Designing a nanobody against a bacterial ferredoxin

A cysteine set in a surface loop marked this site on a bacterial ferredoxin, a small electron carrier. Around it lay nonpolar side chains and, toward the edges, acidic ones.

Target sequence: MARIIQNYEECIGCGTCAALCPKFWEMVEGEAKARPIGGKKDEETGEYELEVEESEIGCNQEAADACPVQIIQIR

Starting nanobody sequence: QVQLQESGGGLVQAGGSLRLSCAASRSIDGIYMMNWYRQPPGMQRELVATILSSGRIYYADSVKGRFTISRDRARNTVYLQMNSLKPEDTGVYYCNAILIDLERRSAYDYWGQGTQVTVSS

Folding the sequences together gives this model.
Amino acid sequence: MARIIQNYEECIGCGTCAALCPKFWEMVEGEAKARPIGGKKDEETGEYELEVEESEIGCNQEAADACPVQIIQIR
Amino acid sequence: QVQLQESGGGLVQAGGSLRLSCAASRSIDGIYMMNWYRQPPGMQRELVATILSSGRIYYADSVKGRFTISRDRARNTVYLQMNSLKPEDTGVYYCNAILIDLERRSAYDYWGQGTQVTVSS
């Protein structure tokens, strides 16, 4: 299993991850930020996490690499 | 600040082609991401195509294989070549530019006025 982790609080709302990887990323209406679809928010850290099979990482690597503030990690 | 001016829209029969242009008021080399959106009658805007400064390109599934985004850096212009047009492609097409200010950790978006595309059956 791979873990996709997003520092949501530091997201600047550029929309790149949603454009490159719409299967896994959506823009949050009203907050001008993105989040991983189906991810769980850790209320203590404010980060979103999504677990996927390693074979299903897909476009998440491109989204993580392209994020201008580098707040998406795949562990 | 970036000003964006779309052109190339019009009336075309189904199966036809149009090429949209989006001229930017400054060098597109410094623009992080440029997008084409469209707004069908009575509906919300939807993303059609994306080009990053790196050259990475993305298309909505509904237009993949029919539309091609490209750029001409010398003219500071982004294009949308639309082939095999269908009536459902009808709408106002908007150019959108995203600039990133890393020092302020901010993204800024700029929009053109839109150009009408009407595809008749």

Residues are numbered sequentially along each chain, not by an antibody scheme. All structures and outcomes here are predictions, with no measurement of affinity behind them.

In the starting model, binder Tyr32 in CDR1 lay against target Thr16 and Pro68 and hydrogen-bonded to the backbone of Ala66. Its neighbour Met33 also met Thr16, and framework Leu47 covered target Ala19. From CDR3, Ile100, Arg105 and Ala107 engaged the target loops, with Ala107 against the cysteine, Cys14. Each candidate was compared with the parent, the best design up to that point.

1. Y32R with S106T was predicted to be deleterious. No reliable binding pose emerged. Binder Ser106 in CDR3 had only grazed target Ile12, whereas Tyr32 had supplied both packing and a hydrogen bond. Exchanging its ring for a flexible, charged chain was the likelier cause.

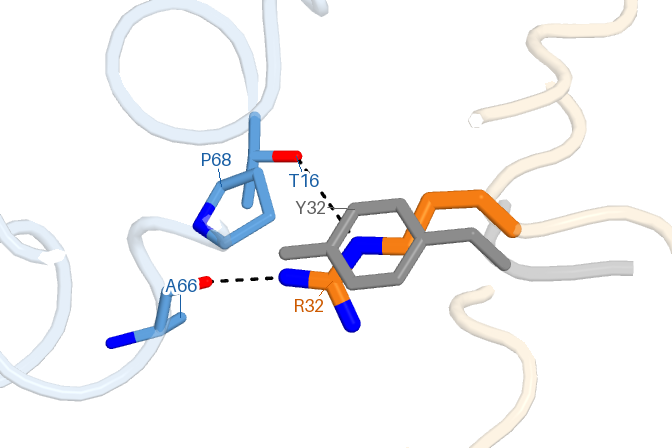
Y32R beside target Thr16, Ala66 and Pro68, with the old side chain gray, the new one orange and target residues blue. These views use one predicted model apiece and draw its polar contacts as dashes; the text goes by what most predictions agree on, which may be fewer bonds.

2. The combination of Y32H, R105F and A107G ranked lower, and its placement was uncertain. Binder Arg105 had formed a salt bridge and a backbone hydrogen bond with target Glu10 while packing on Ile12 and Val69. Phenylalanine cannot make those polar side-chain bonds, histidine is smaller than tyrosine, and glycine lacks the methyl group that had met target Cys14. Any of these losses could have mattered.

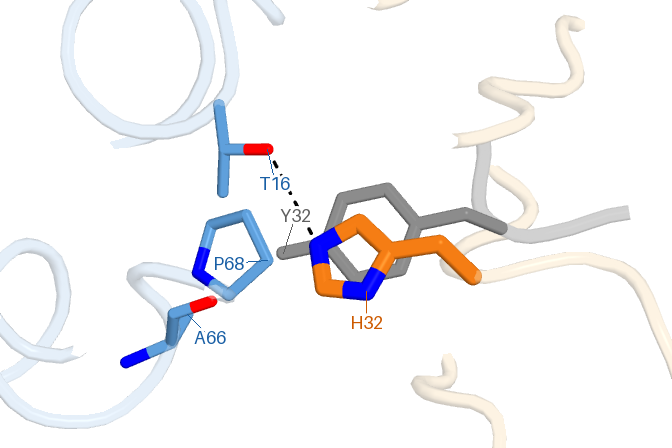
Y32H near target Thr16, Ala66 and Pro68.

3. R56F and I100F together ranked far lower, leaving no dependable model of the complex. Binder Arg56 in CDR2 had hardly reached target Glu62, but Ile100 had fitted against Ile12 and Pro68. A rigid ring may have been too bulky for that space.

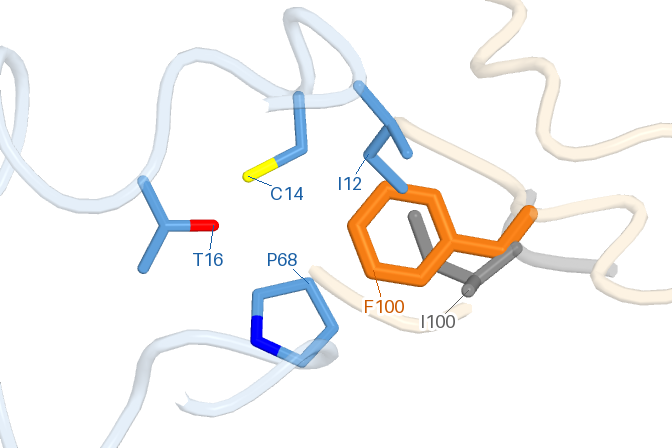
I100F among target Ile12, Cys14, Thr16 and Pro68.

4. Pairing Y32N with I98P was predicted to be strongly deleterious, and the pose was unresolved. Asparagine offered little of the surface that tyrosine had laid on target Thr16 and Pro68. Binder Ile98 had only brushed target Cys14, but proline could have distorted the base of CDR3.

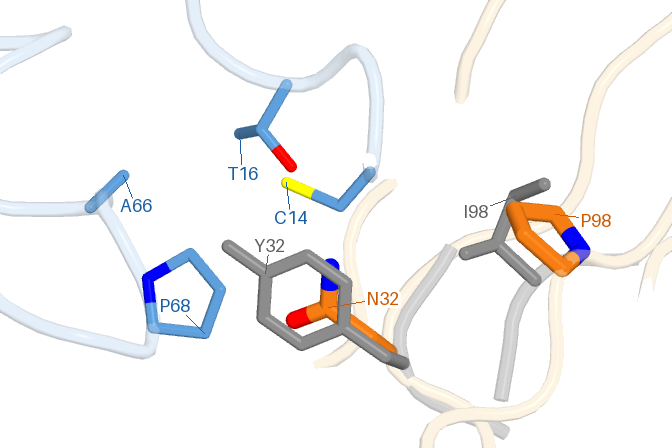
Y32N and I98P, superposed on the parent's pose, with target Cys14, Thr16, Ala66 and Pro68.

5. The CDR2 mutations R56Y and Y58F were predicted to be neutral. Both positions had been marginal contacts. Now binder Tyr56 packed on target Leu20 and Glu62, and Phe58 on Ala19, Leu20 and Pro22. The helical surface accommodated the rings, yet the added packing brought no advantage, and the parent was kept.

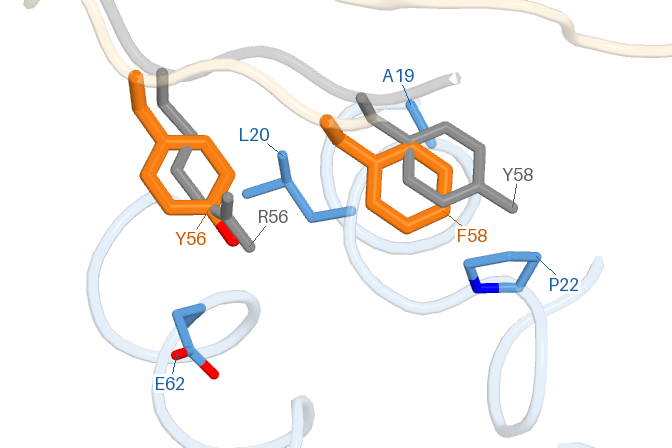
Y58F and R56Y with target Ala19, Leu20, Pro22 and Glu62.

6. With L102F and S106T in CDR3, the ranking was essentially unchanged. Binder Phe102 rested on target Pro68, where leucine had skimmed Pro68 and Val69, and Thr106 made no lasting contact. Neither was adopted, but this tolerance of S106T pointed further toward Y32R as the problem in candidate 1.

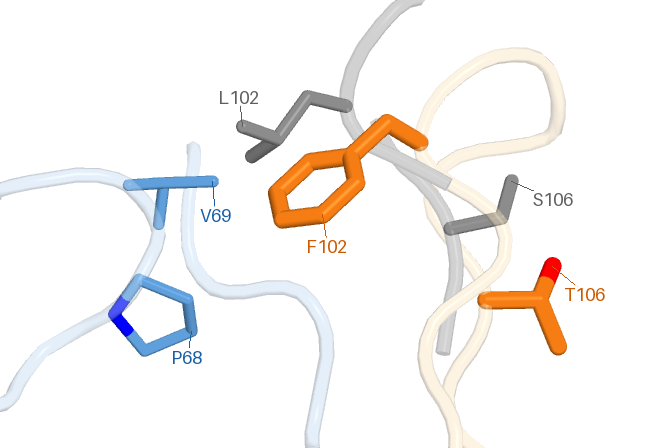
L102F and S106T, shown with target Pro68 and Val69.

7. I98R combined with I100F ranked far lower and could not be placed with confidence. Arginine brought a charge to a position beside target Cys14, while phenylalanine again replaced the isoleucine on target Ile12 and Pro68. Two large declines now shared I100F, which made it suspect, although it was never tested alone.

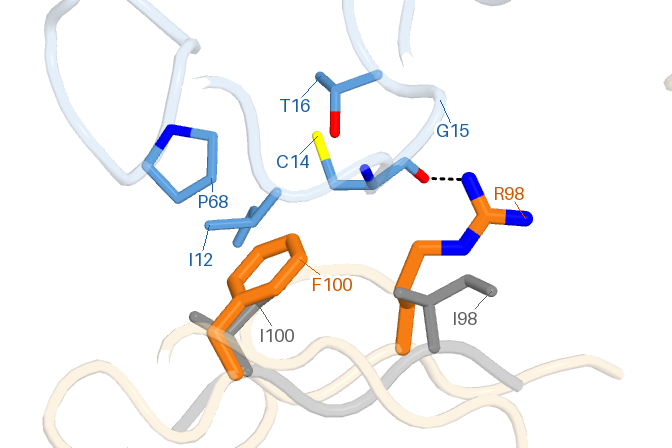
I100F and I98R near target Ile12, Cys14, Gly15, Thr16 and Pro68.

8. For Y58D with R105Y, the predicted effect was strongly deleterious. No trustworthy pose remained. Aspartate put a negative charge next to nonpolar Leu20 on an acidic target, and tyrosine gave up the salt bridge to target Glu10. Their contributions could not be separated.

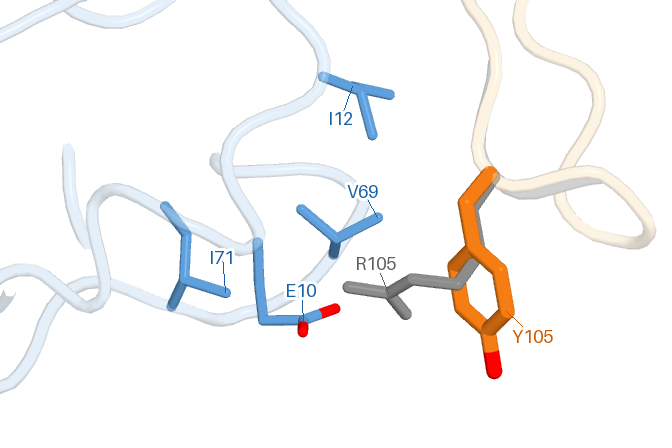
R105Y, superposed on the parent's pose, with target Glu10, Ile12, Val69 and Ile71.

9. L52P and R56P ranked lower, again without a well-defined complex. Binder Leu52 and Arg56 had made only glancing contacts, with target Ala66 and Glu62 respectively, so lost packing explained little. The prolines may instead have altered the CDR2 backbone.

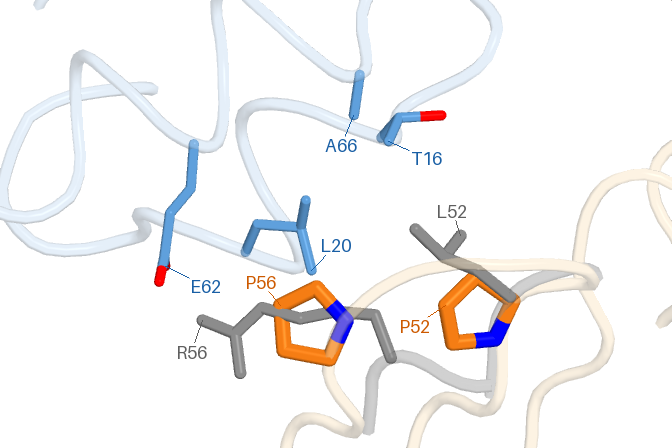
R56P and L52P, superposed on the parent's pose, with target Thr16, Leu20, Glu62 and Ala66.

10. Y58R with S106R was predicted to be strongly beneficial. Where tyrosine had scarcely met target Leu20, binder Arg58 hydrogen-bonded to its backbone and packed on Leu20 and Pro22. Arginine suits such a spot because it carries a hydrogen-bond donor on a long aliphatic stem. Arg106, like serine, only grazed target Ile12, although both added charges may have complemented the acidic target. This candidate became the parent.

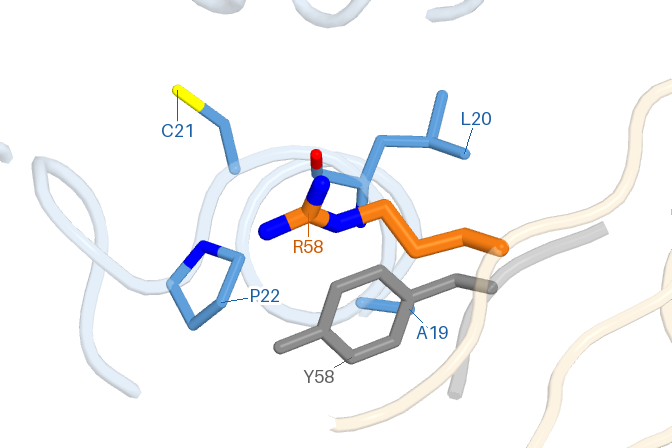
Y58R beside target Ala19, Leu20, Cys21 and Pro22.

11. Three CDR3 mutations, I98L, L102Y and D109H, together ranked higher. Binder Leu98 preserved the packing that isoleucine had by now made on target Cys14, and Tyr102 lay more fully on Pro68 than leucine had. His109 gained a hydrogen bond to the Cys14 backbone, where aspartate had made no stable contact. That bond and the removal of a negative charge plausibly helped offset the loss of Tyr32 packing on target Thr16. All three were carried forward.

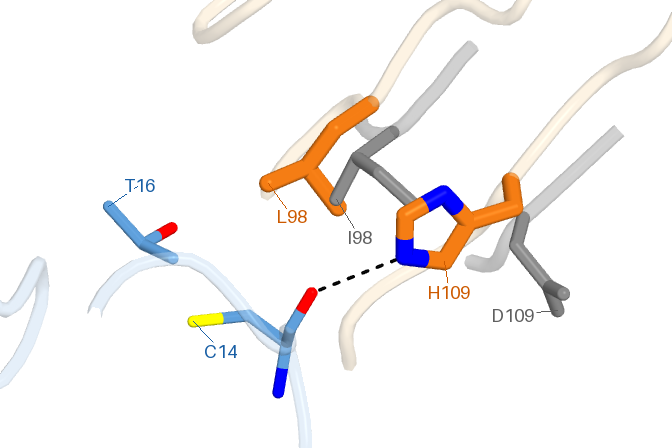
I98L and D109H near target Cys14 and Thr16.

12. A large drop in rank followed M33F with R106K. Binder Met33 had spanned target Thr16 and Ala19, but the stiffer phenylalanine reached only Thr16. Lysine kept the charge at position 106 while losing the faint touch on target Ile12. These modest contact changes did not fully explain the drop.

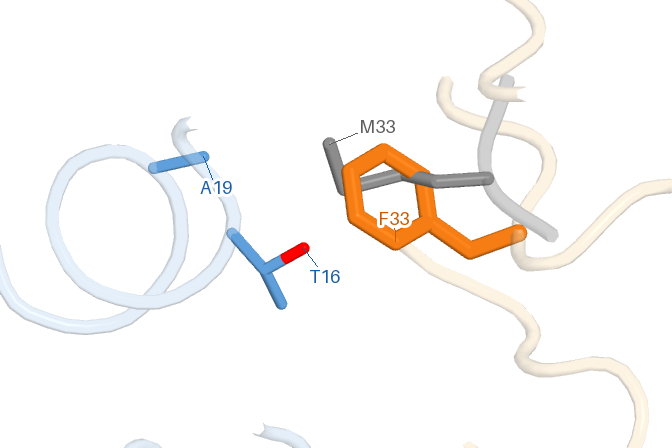
M33F with target Thr16 and Ala19.

13. Y32V with L52I was predicted to be strongly deleterious. Binder Ile52 packed on target Leu20, just as leucine did in this parent. Val32, however, lost the hydrogen bond to target Ala66 and the packing on Pro68, and merely brushed Thr16. Tyrosine's reach and hydroxyl therefore seemed important, consistent with the earlier candidates that replaced it.

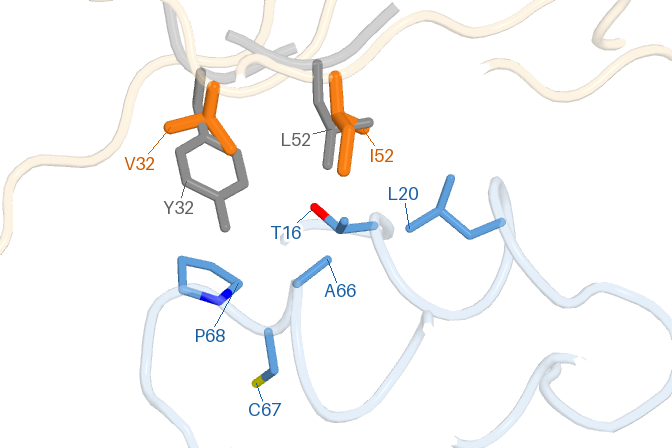
Y32V and L52I with target Thr16, Leu20, Ala66, Cys67 and Pro68.

14. R58F and R105W were jointly predicted to be beneficial. Binder Arg58 had bonded to the target Leu20 backbone and, in this parent, formed a salt bridge with Glu62; phenylalanine instead packed across Leu20, Glu62 and Ala66. Trp105 gave up the salt bridge to target Glu10 but kept the backbone hydrogen bond and covered Glu10, Ile12 and Val69. Its indole offers both a broad face and an NH donor, which phenylalanine and tyrosine side chains lack.

Elsewhere, binder Tyr37, Leu47 and Arg56 gained packing on target Ala19, Leu20 and Asp65, respectively, while Met33 left Ala19, Leu52 left Leu20 and Ile100 left Ile12. The new packing apparently outweighed the losses, and this became the parent.

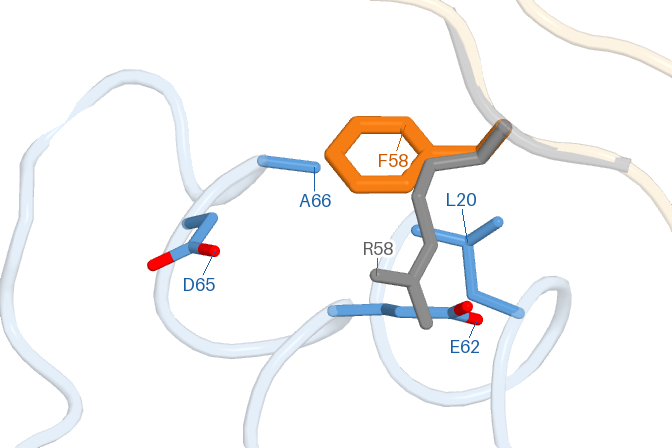
R58F, with the parent superposed on the new pose, beside target Leu20, Glu62, Asp65 and Ala66.

15. T50D, R56D and Y102E ranked far lower, with no credible pose. In the parent, binder Thr50 lay at the edge of target Leu20, Arg56 formed a salt bridge with Asp65, and Tyr102 bonded to the Pro68 backbone and packed on Val69. The new carboxylates probably disrupted these contacts and were repelled by the acidic surface.

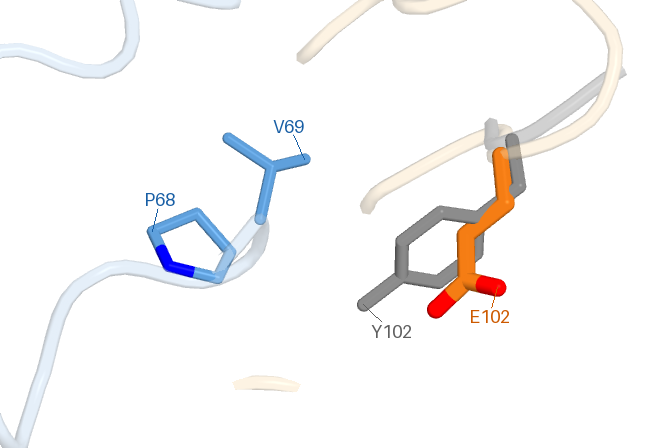
Y102E, superposed on the parent's pose, with target Pro68 and Val69.

16. Restoring three starting residues through F58Y, Y102L and W105R was predicted to be deleterious. Binder Tyr58 missed target Ala66, Leu102 lost the Pro68 hydrogen bond, and Arg105 regained the Glu10 salt bridge but no longer covered Val69. Binder Ile100 returned to target Ile12, while framework Tyr37 left Ala19 and framework Lys64 lost its salt bridge to Glu62. The recovered contacts seemingly did not compensate.

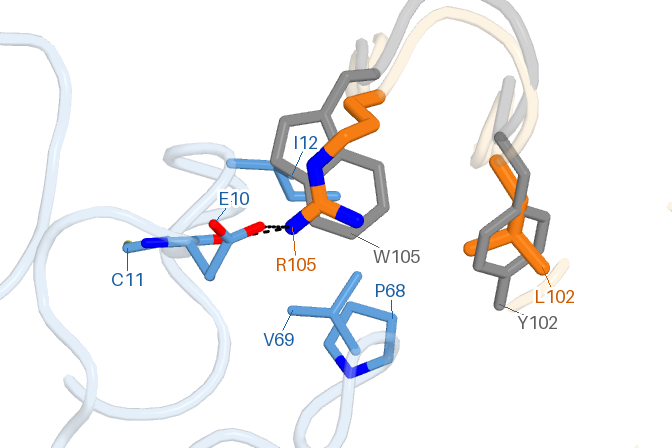
W105R and Y102L with target Glu10, Cys11, Ile12, Pro68 and Val69.

Candidate 14 was the best design overall. It carried Y58F, I98L, L102Y, R105W, S106R and D109H, ranked far higher than the start, and had a confidently modelled interface.

Final nanobody sequence: QVQLQESGGGLVQAGGSLRLSCAASRSIDGIYMMNWYRQPPGMQRELVATILSSGRIFYADSVKGRFTISRDRARNTVYLQMNSLKPEDTGVYYCNALLIDYERWRAYHYWGQGTQVTVSS

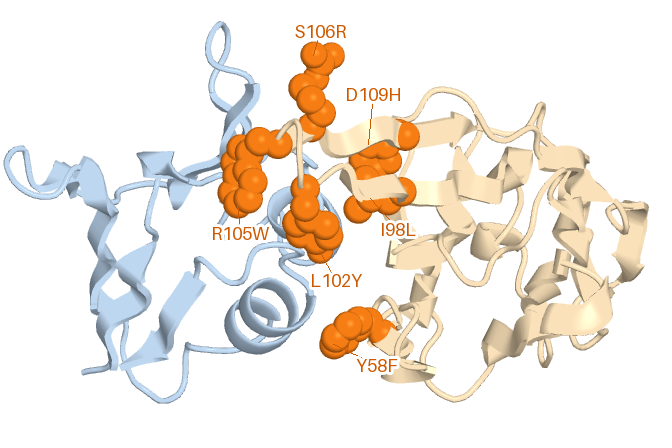
The final complex, with the target pale blue, the binder pale orange and side chains that differ from the start as orange spheres.

Although no mutation was tested alone, the predictions favored side chains that both pack and hydrogen-bond to the target backbone: binder Tyr32 at Ala66, Tyr102 at Pro68 and Trp105 at Glu10, supported by His109 bonding at Cys14. They also favored aliphatic residues at binder positions 98, 100 and 107 against target Cys14 and Pro68, and flexible Met33 on Thr16. Along the target helices, binder Phe58, Tyr37 and Leu47 covered the patch around Ala19 and Leu20, while Arg56 and Lys64 paired with target Asp65 and Glu62. Binder Arg106 was retained with little direct contact.

The predictions argued against replacing Tyr32, placing phenylalanine at 33 or 100, introducing proline into CDR2 or the base of CDR3, and adding acidic side chains to the binding face.